A binder for this site on the IST1-like protein of rosids faces a mostly helical surface where hydrophobic side chains lie interspersed with acidic and other polar ones. It has to cover the greasy parts without stripping water from polar groups and leaving them unpartnered. Here the binder is a nanobody (VHH). All structures and binding effects described are computed predictions, not measurements.

Target sequence: MGKKLDYLLGRSFKISKLKTLVNLAISRLAVLKNQRQVRCSHARTDVIQLLNLGHQEPALLRVEYVIKEQNMLDVFLMIEAYCHLLIERITLFQNKECPDELKEAVSSLIFATSRCGGFPELQQIREMFVSRFGKEFAARAAELQNNCGVNLKARI

Starting nanobody: QVQLQESGGGLVQAGDSLRLSCTTSGSSVVILFMGWFRQAPGEEREFGASISINGSTNYADSVKGRFTISRDNAKNTVYLQMNSLKAEDTAVYYCAAKRPSFRRPLSSYDYWGQGTQVTVSS

Here is the predicted structure of the unmutated complex.
């Protein structure tokens, strides 16, 4: 009895679990973005107030904080965009190999866990991808993000 | 590889409106921001407007209230609606795209169009 149930659940469970986790991640992103947007807005106001009081050095330090918060908002935008792409193309995961058109999304989400604390759904998504595609795929994902030559060329 | 093609530039009179379009083609990659920049003769290229992948917009102070950036995802096209045009708006307008990056700091845009001329006469 348990072996027949494992057959049925094992074949369809991973795709349905992934879809559930990705939808939960999208819901958490809404909360995380709102928290960061509020912090960023307050920090910008602080910068203006410090400058109005003539406190240039504290204002410059506060600008660094604003930049860090804005960078994190950009990361959340990226994670959200990839999550939506996964939902749209979820049936491509029926194949064992990572779909070519989703390799960037999968790779980026694996890497993004290193940038995001307090995001358990993203961590679980990463674990599913590592289990499905292997540790070597995950290691290459980190390498590709660090070696994005298109970005380096555009800056030069 | 992403390619950007601007259109809609031309010669107009002060006070007129003009709408620029930027169509994205090439490989299917995620674009985090689309932006419009402009460069007057002898000047450095300057930021005009941007739109994020989820629709959030940002504007330079010099164009705020007159320019509106928008996007049609089905057509892979970004628009810049320019109202109440002034002679100071005369420039080559460039469409640009920024890919996701985990690197710091906020980086420059990765892909650029060829530009479209906007000339505003009195």
């Amino acid at each position: 009895m348990g072996k027949k149930l494992d057959y049925l659940l094992g074949r369809s469970f991973k795709i349905s679990k992934l879809k559930t986790l990705v939808n939960l991640a999208i819901s958490r992103l809404a909360v995380l973005k709102n928290q960061r947007q509020v912090r960023c807005s307050h920090a910008r106001t602080d910068v203006i107030q410090l400058l109005n009081l003539g406190h240039q050095e504290p204002a410059l330090l506060r600008v660094e904080y604003v930049i860090k918060e804005q960078n994190m908002l950009d990361v959340f935008l990226m994670i959200e965009a990839y999550c939506h792409l996964l939902i749209e193309r979820i049936t491509l995961f029926q194949n064992k190999e990572c779909p070519d058109e989703l390799k960037e999304a999968v790779s980026s989400l694996i890497f993004a866990t290193s940038r995001c604390g307090g995001f358990p759904e993203l961590q679980q998504i990463r674990e599913m991808f590592v289990s499905r595609f292997g540790k070597e795929f995950a290691a290459r994902a980190a390498e590709l993000q660090n070696n994005c030559g298109v970005n380096l060329k555009a800056r030069i | 590889q992403v390619q950007l093609q601007e259109s809609g530039g031309g010669l107009v009179q002060a006070g007129d409106s003009l709408r620029l379009s930027c169509t994205t083609s090439g490989s299917s990659v995620v674009i985090l921001f689309m932006g419009w920049f402009r460069q007057a003769p002898g000047e450095e290229r300057e930021f005009g407007a941007s739109i994020s992948i989820n629709g959030s917009t940002n504007y330079a102070d010099s164009v705020k209230g007159r320019f509106t950036i928008s996007r049609d995802n089905a057509k892979n096209t970004v628009y810049l609606q320019m109202n109440s045009l002034k002679a100071e708006d005369t420039a080559v307008y460039y469409c640009a795209a920024k890919r996701p990056s985990f690197r710091r700091p906020l980086s420059s845009y990765d892909y650029w169009g060829q530009g479209t001329q906007v000339t505003v006469s009195s």

Numbering runs sequentially along each chain, without an antibody scheme. Each variant is made from the parent, meaning the best design so far.

## Variant 1: S108A

With S108A in the binder's CDR3, computed binding goes down. The serine has no lasting contact with the target, and the alanine variant cannot be placed reliably, so the contacts offer no explanation. The starting design remains the parent.

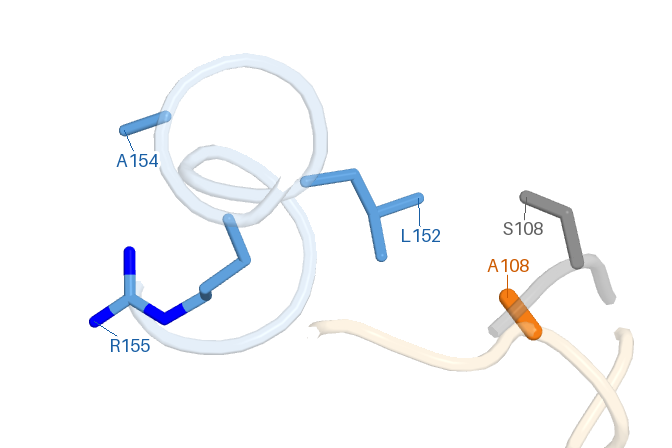
Binder substitution S108A, with the old side chain gray, the new one orange, and target L152, A154 and R155 blue. Each close-up shows one of several predicted models, with close polar atoms joined by dashes; the text goes by what most predictions agree on, which may be fewer bonds.

## Variant 2: S101N/F102R/Y111E

The CDR3 combination S101N/F102R/Y111E lowers computed binding. In the parent, binder F102 sits against target V75, M78, S108, F111 and A112, while binder S101 only grazes the target and Y111 makes no regular contact. The variant has no dependable binding geometry. A charged arginine in that largely nonpolar pocket is the likeliest culprit, though the substitutions are not separated. None is kept.

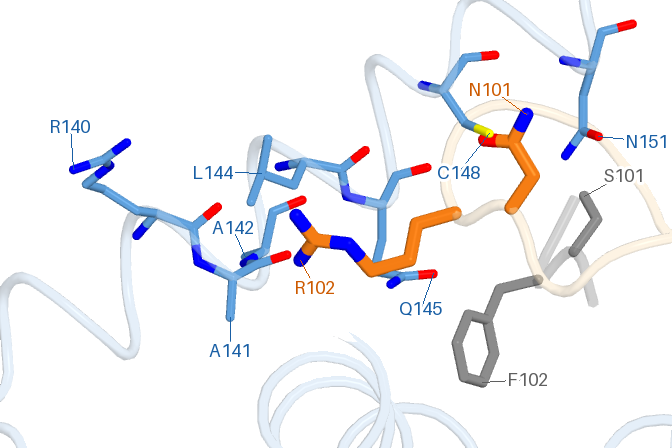
F102R and S101N, overlaid on the parent's pose, with target residues including L144, Q145, C148 and N151.

## Variant 3: I53F/S101T/P105F

I53F in CDR2 comes with S101T/P105F in CDR3, and computed binding goes up. Where I53 rests only on target A81, F53 spreads across L77, E80, A81 and H84. Binder T101 and F105 merely brush target M78 and N71, respectively. The broader aromatic contact at 53 is a plausible source of the gain, but the binder also shifts, and credit cannot be assigned. This variant becomes the parent.

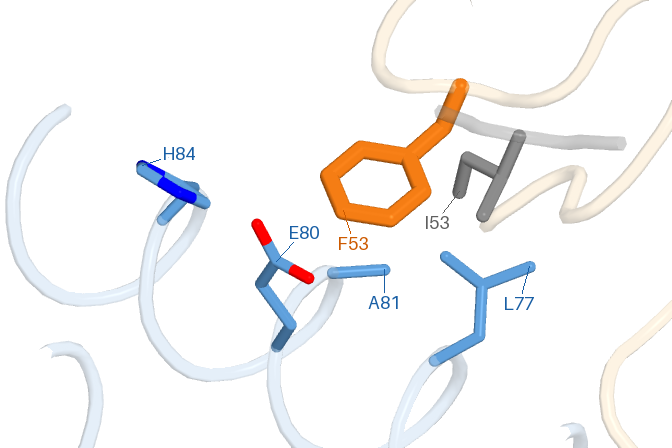
I53F with target L77, E80, A81 and H84.

## Variant 4: F102V

F102V in CDR3 sends computed binding sharply down. The parent's ring occupies the pocket around target M78 and F111, with a backbone hydrogen bond to target R115 alongside. With valine, no convincing complex emerges. Valine is hydrophobic but probably too short to fill the space, and F102 stays.

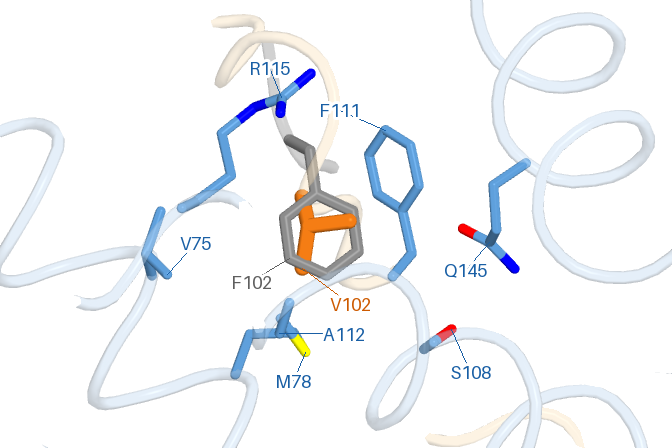
F102V with target V75, M78, S108, F111, A112 and R115.

## Variant 5: F102I

With F102I, computed binding again falls a long way. The same pocket contacts are at stake, and again the binder cannot be positioned with confidence. An extra carbon over valine is no remedy, which suggests that the ring's reach and flat shape matter beyond simple greasiness. The parent is unchanged.

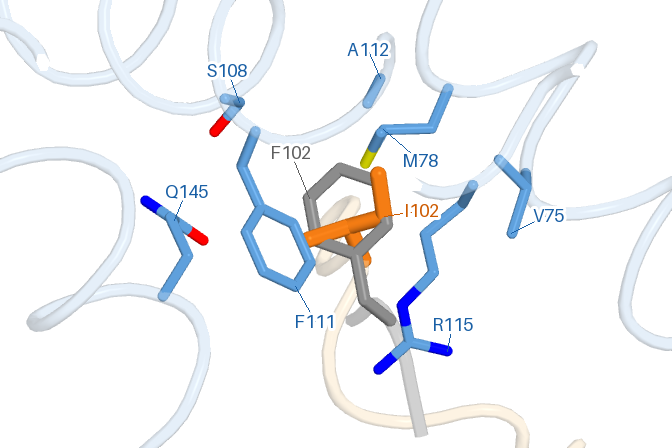
F102I with target V75, M78, S108, F111, A112 and R115.

## Variant 6: S56N

The CDR2 substitution S56N brings computed binding down and is dropped. Neither serine nor asparagine holds a contact with the target. The backbone hydrogen bond between binder F102 and target R115 disappears, but nothing in the local contacts explains that effect on another loop.

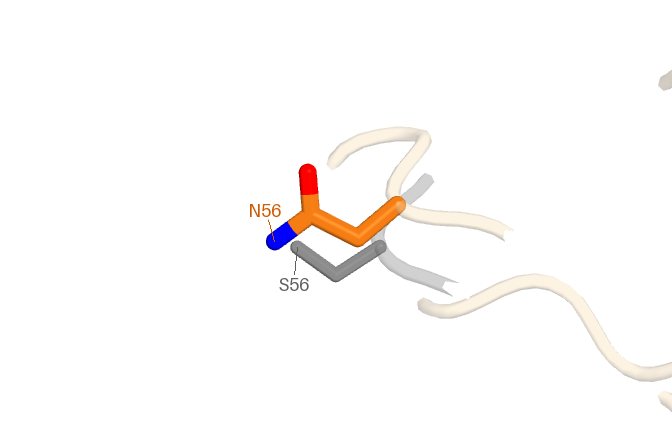
S56N, with no target residue near enough to draw.

## Variant 7: F33Y

F33Y adds a hydroxyl in CDR1, and computed binding rises. Phenylalanine here leans on target L77. Tyrosine keeps that contact and also lies against target D74, forming a hydrogen bond to it. This seems a good match to a mixed surface, offering a ring to the leucine and a donor to the carboxylate. Y33 is carried forward.

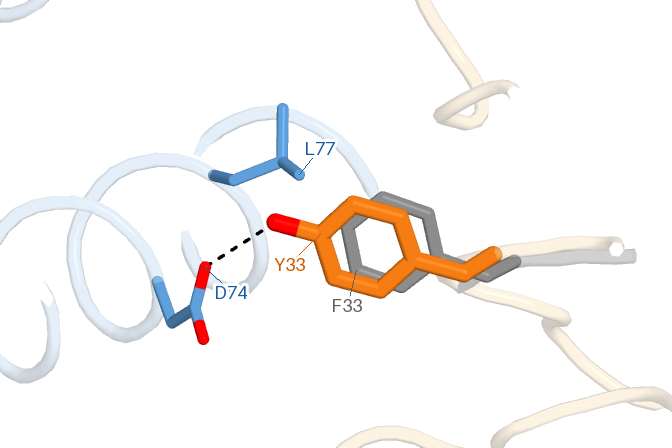
F33Y with target D74 and L77.

## Variant 8: R99L

After R99L in CDR3, computed binding drops steeply. The arginine forms a salt bridge with target E104, whereas leucine finds no stable partner. The binder moves: its V30 trades target Y82 for A81, and its P100 gains a backbone hydrogen bond to Y82. These adjustments apparently cannot replace the charge pair, so R99 is retained.

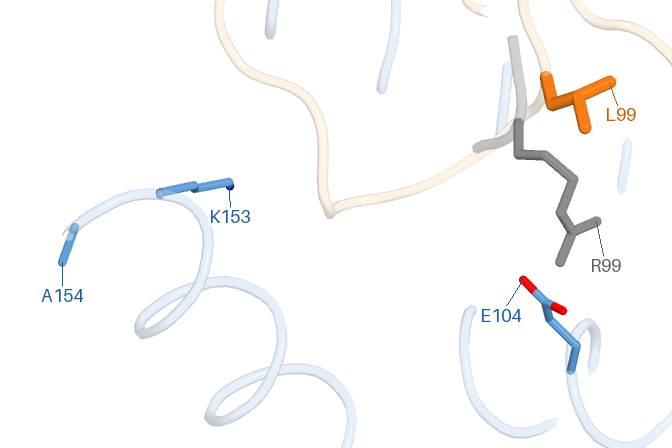
R99L with target E104, K153 and A154.

## Variant 9: F53V/F102V/F105Y

Combining F53V in CDR2 with F102V/F105Y in CDR3 takes computed binding down. In a shifted pose, V53 keeps target L77 and A81 but loses E80 and H84. V102 still meets target M78, F111 and A112, but no longer V75, S108 or Q145. F105 rests on target I67, while Y105 only skims N71.

Both valines cover less of the target than the rings do, which probably contributes. The decline is milder than for F102V alone, but the parent and accompanying substitutions differ, so the reason is unclear. The variant is set aside.

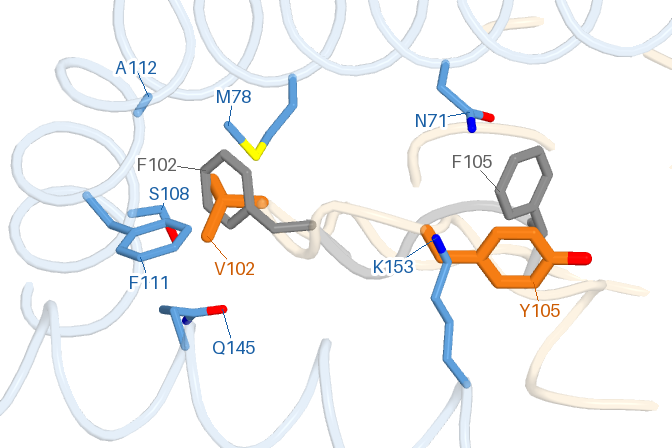
F102V and F105Y with target residues including N71, M78, F111 and A112.

## Variant 10: R104G

R104G removes a CDR3 side chain, and computed binding goes up markedly. The arginine has no persistent target contact, and glycine lies only at the fringe of target N71 and D74. The larger change is next door, where binder F105 now settles against target Q70 and D74 and gains a backbone hydrogen bond to N71. Glycine's small size or backbone freedom may let the loop sit closer to the helix. This is the new parent.

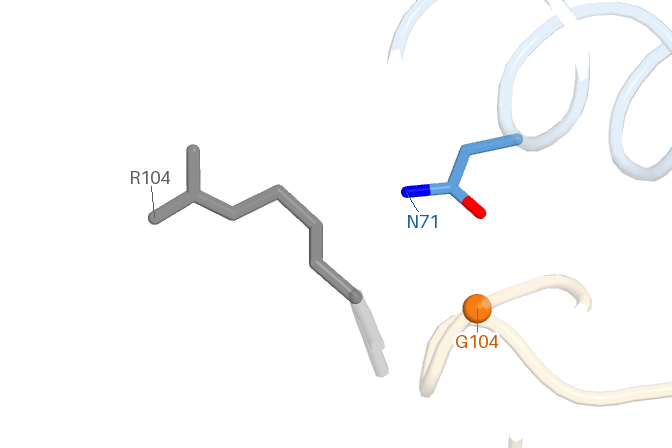
R104G with target N71.

## Variant 11: F102Y

When F102Y puts a hydroxyl on the CDR3 pocket residue, computed binding goes down. Tyrosine preserves packing with target V75, M78, F111 and A112, reaches R115, and hydrogen bonds to the backbone of target S108 and A112. However, it gives up packing with target S108 and Q145, and binder F105 comes off target D74. The new bonds may not repay the cost of dehydrating and accommodating the hydroxyl. Phenylalanine is kept.

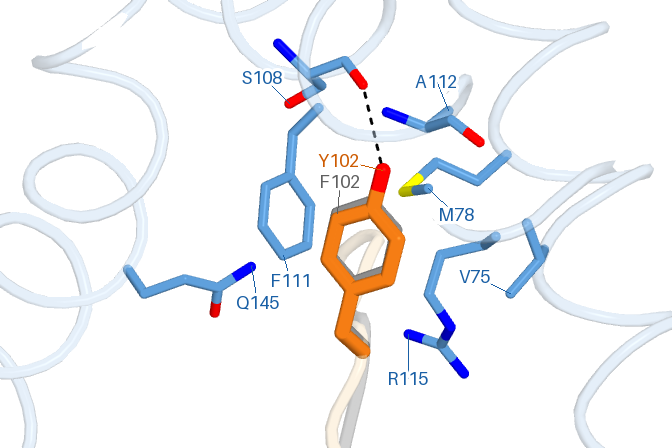
F102Y with target V75, M78, S108, F111, A112, R115 and Q145.

## Variant 12: Y33V

Y33V in CDR1 produces a large fall in computed binding. Valine loses the hydrogen bond and packing with target D74 and scarcely reaches L77. Elsewhere, binder F53 loses target E80, and F105 loses both target Q70 and its backbone bond to N71. The tyrosine, which stays, may therefore help seat the other loops as well.

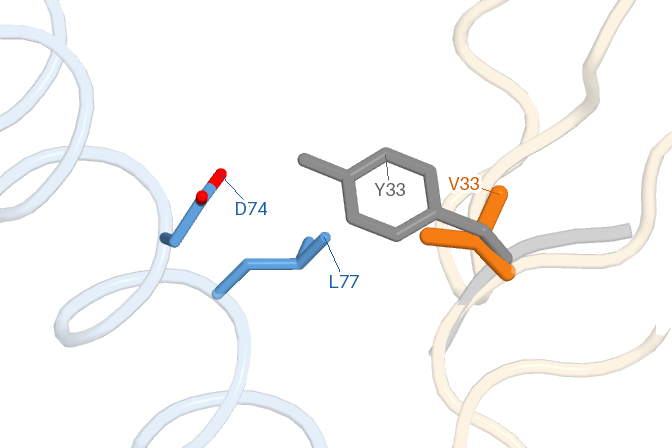
Y33V with target D74 and L77.

## Variant 13: Y33V/T57I/T101S

Y33V/T57I/T101S alters each CDR, and computed binding goes far down. V33 retains neither of tyrosine's partners, target D74 and L77. Binder position 57 has no consistent contact before or after, and 101 stays marginal beside target M78. Since Y33V alone is so costly in the same parent, it probably accounts for much of this loss. The parent stands.

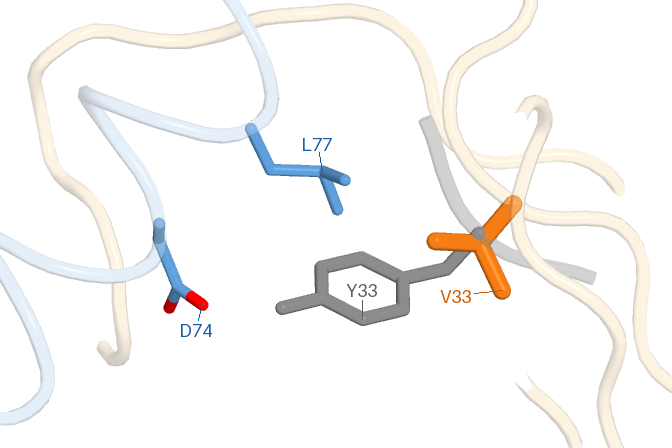
Y33V in the combined variant, with target D74 and L77.

## Variant 14: L106V

Shortening a CDR3 side chain with L106V drives computed binding strongly down. Leucine lies against target I67, and valine does not maintain that contact. Binder Y33 and F105 both stop packing against target D74, although F105 picks up packing with N71. Leucine's extra reach seems to brace this edge of the interface, and it is retained.

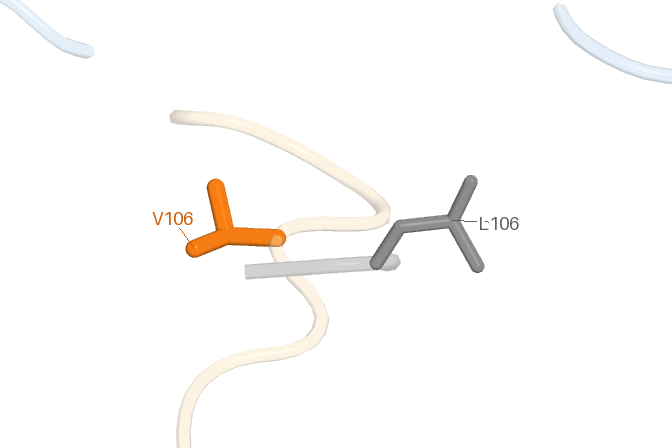
L106V, with the parent overlaid on the variant's pose and no target residue near enough to draw.

## Variant 15: L32K/R99S/R103F

With L32K in CDR1 and R99S/R103F in CDR3, computed binding plunges. In the parent, L32 covers target L77 and M78, R99 pairs with target E104, and R103 rests on target G149. The variant yields no trustworthy placement. Putting a charge over nonpolar residues and removing the salt bridge could both contribute, but their shares, and that of R103F, are unresolved. None is adopted.

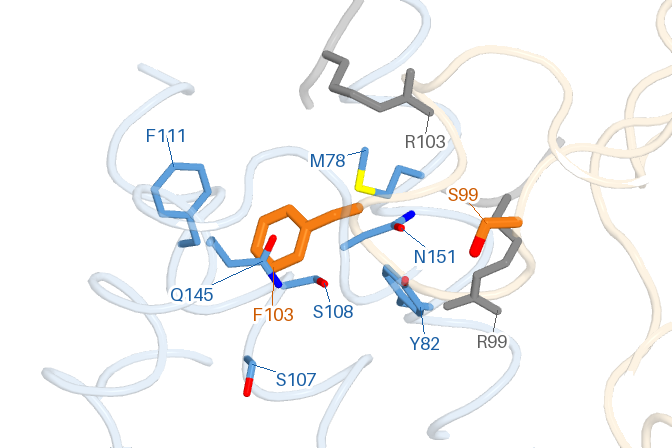
R103F and R99S, overlaid on the parent's pose, with target residues including M78, Y82, F111 and Q145.

## What the target wants from a binder

The best design overall is variant 10, carrying F33Y/I53F/S101T/R104G/P105F. Its computed binding is far above that of the start, and its interface is predicted with confidence.

Final nanobody: QVQLQESGGGLVQAGDSLRLSCTTSGSSVVILYMGWFRQAPGEEREFGASISFNGSTNYADSVKGRFTISRDNAKNTVYLQMNSLKAEDTAVYYCAAKRPTFRGFLSSYDYWGQGTQVTVSS

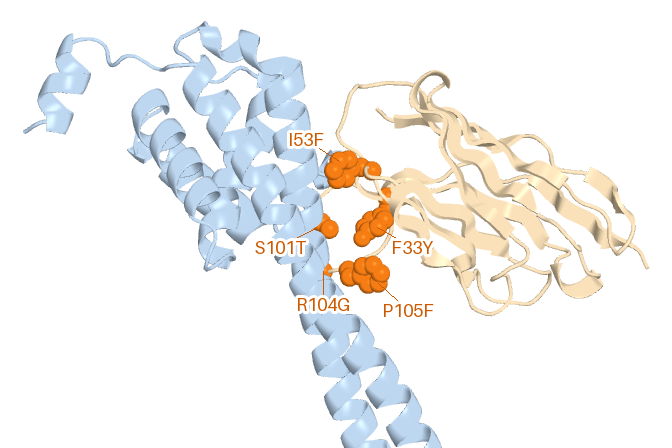
The whole final complex, with the target pale blue, the binder pale orange, and side chains that differ from the start as orange spheres.

The predictions favor phenylalanine at binder position 102, in the pocket lined by target V75, M78, F111 and A112. Around it, they favor a tyrosine at 33 that serves both target D74 and L77, an arginine at 99 to pair with target E104, and a leucine at 106 to reach target I67. Glycine is preferred to arginine at binder 104, apparently because it lets F105 engage the helix. A broad ring at 53 and a nonpolar residue at 32 also look suitable, though that evidence comes only from combined substitutions.

The predictions argue against trimming these contact residues to valine, giving up the salt bridge, or putting an aliphatic side chain or a hydroxyl at 102, and probably against placing charge on the hydrophobic patches. What they favor is full coverage of the nonpolar surface, with polar partners for the acidic residues beside it.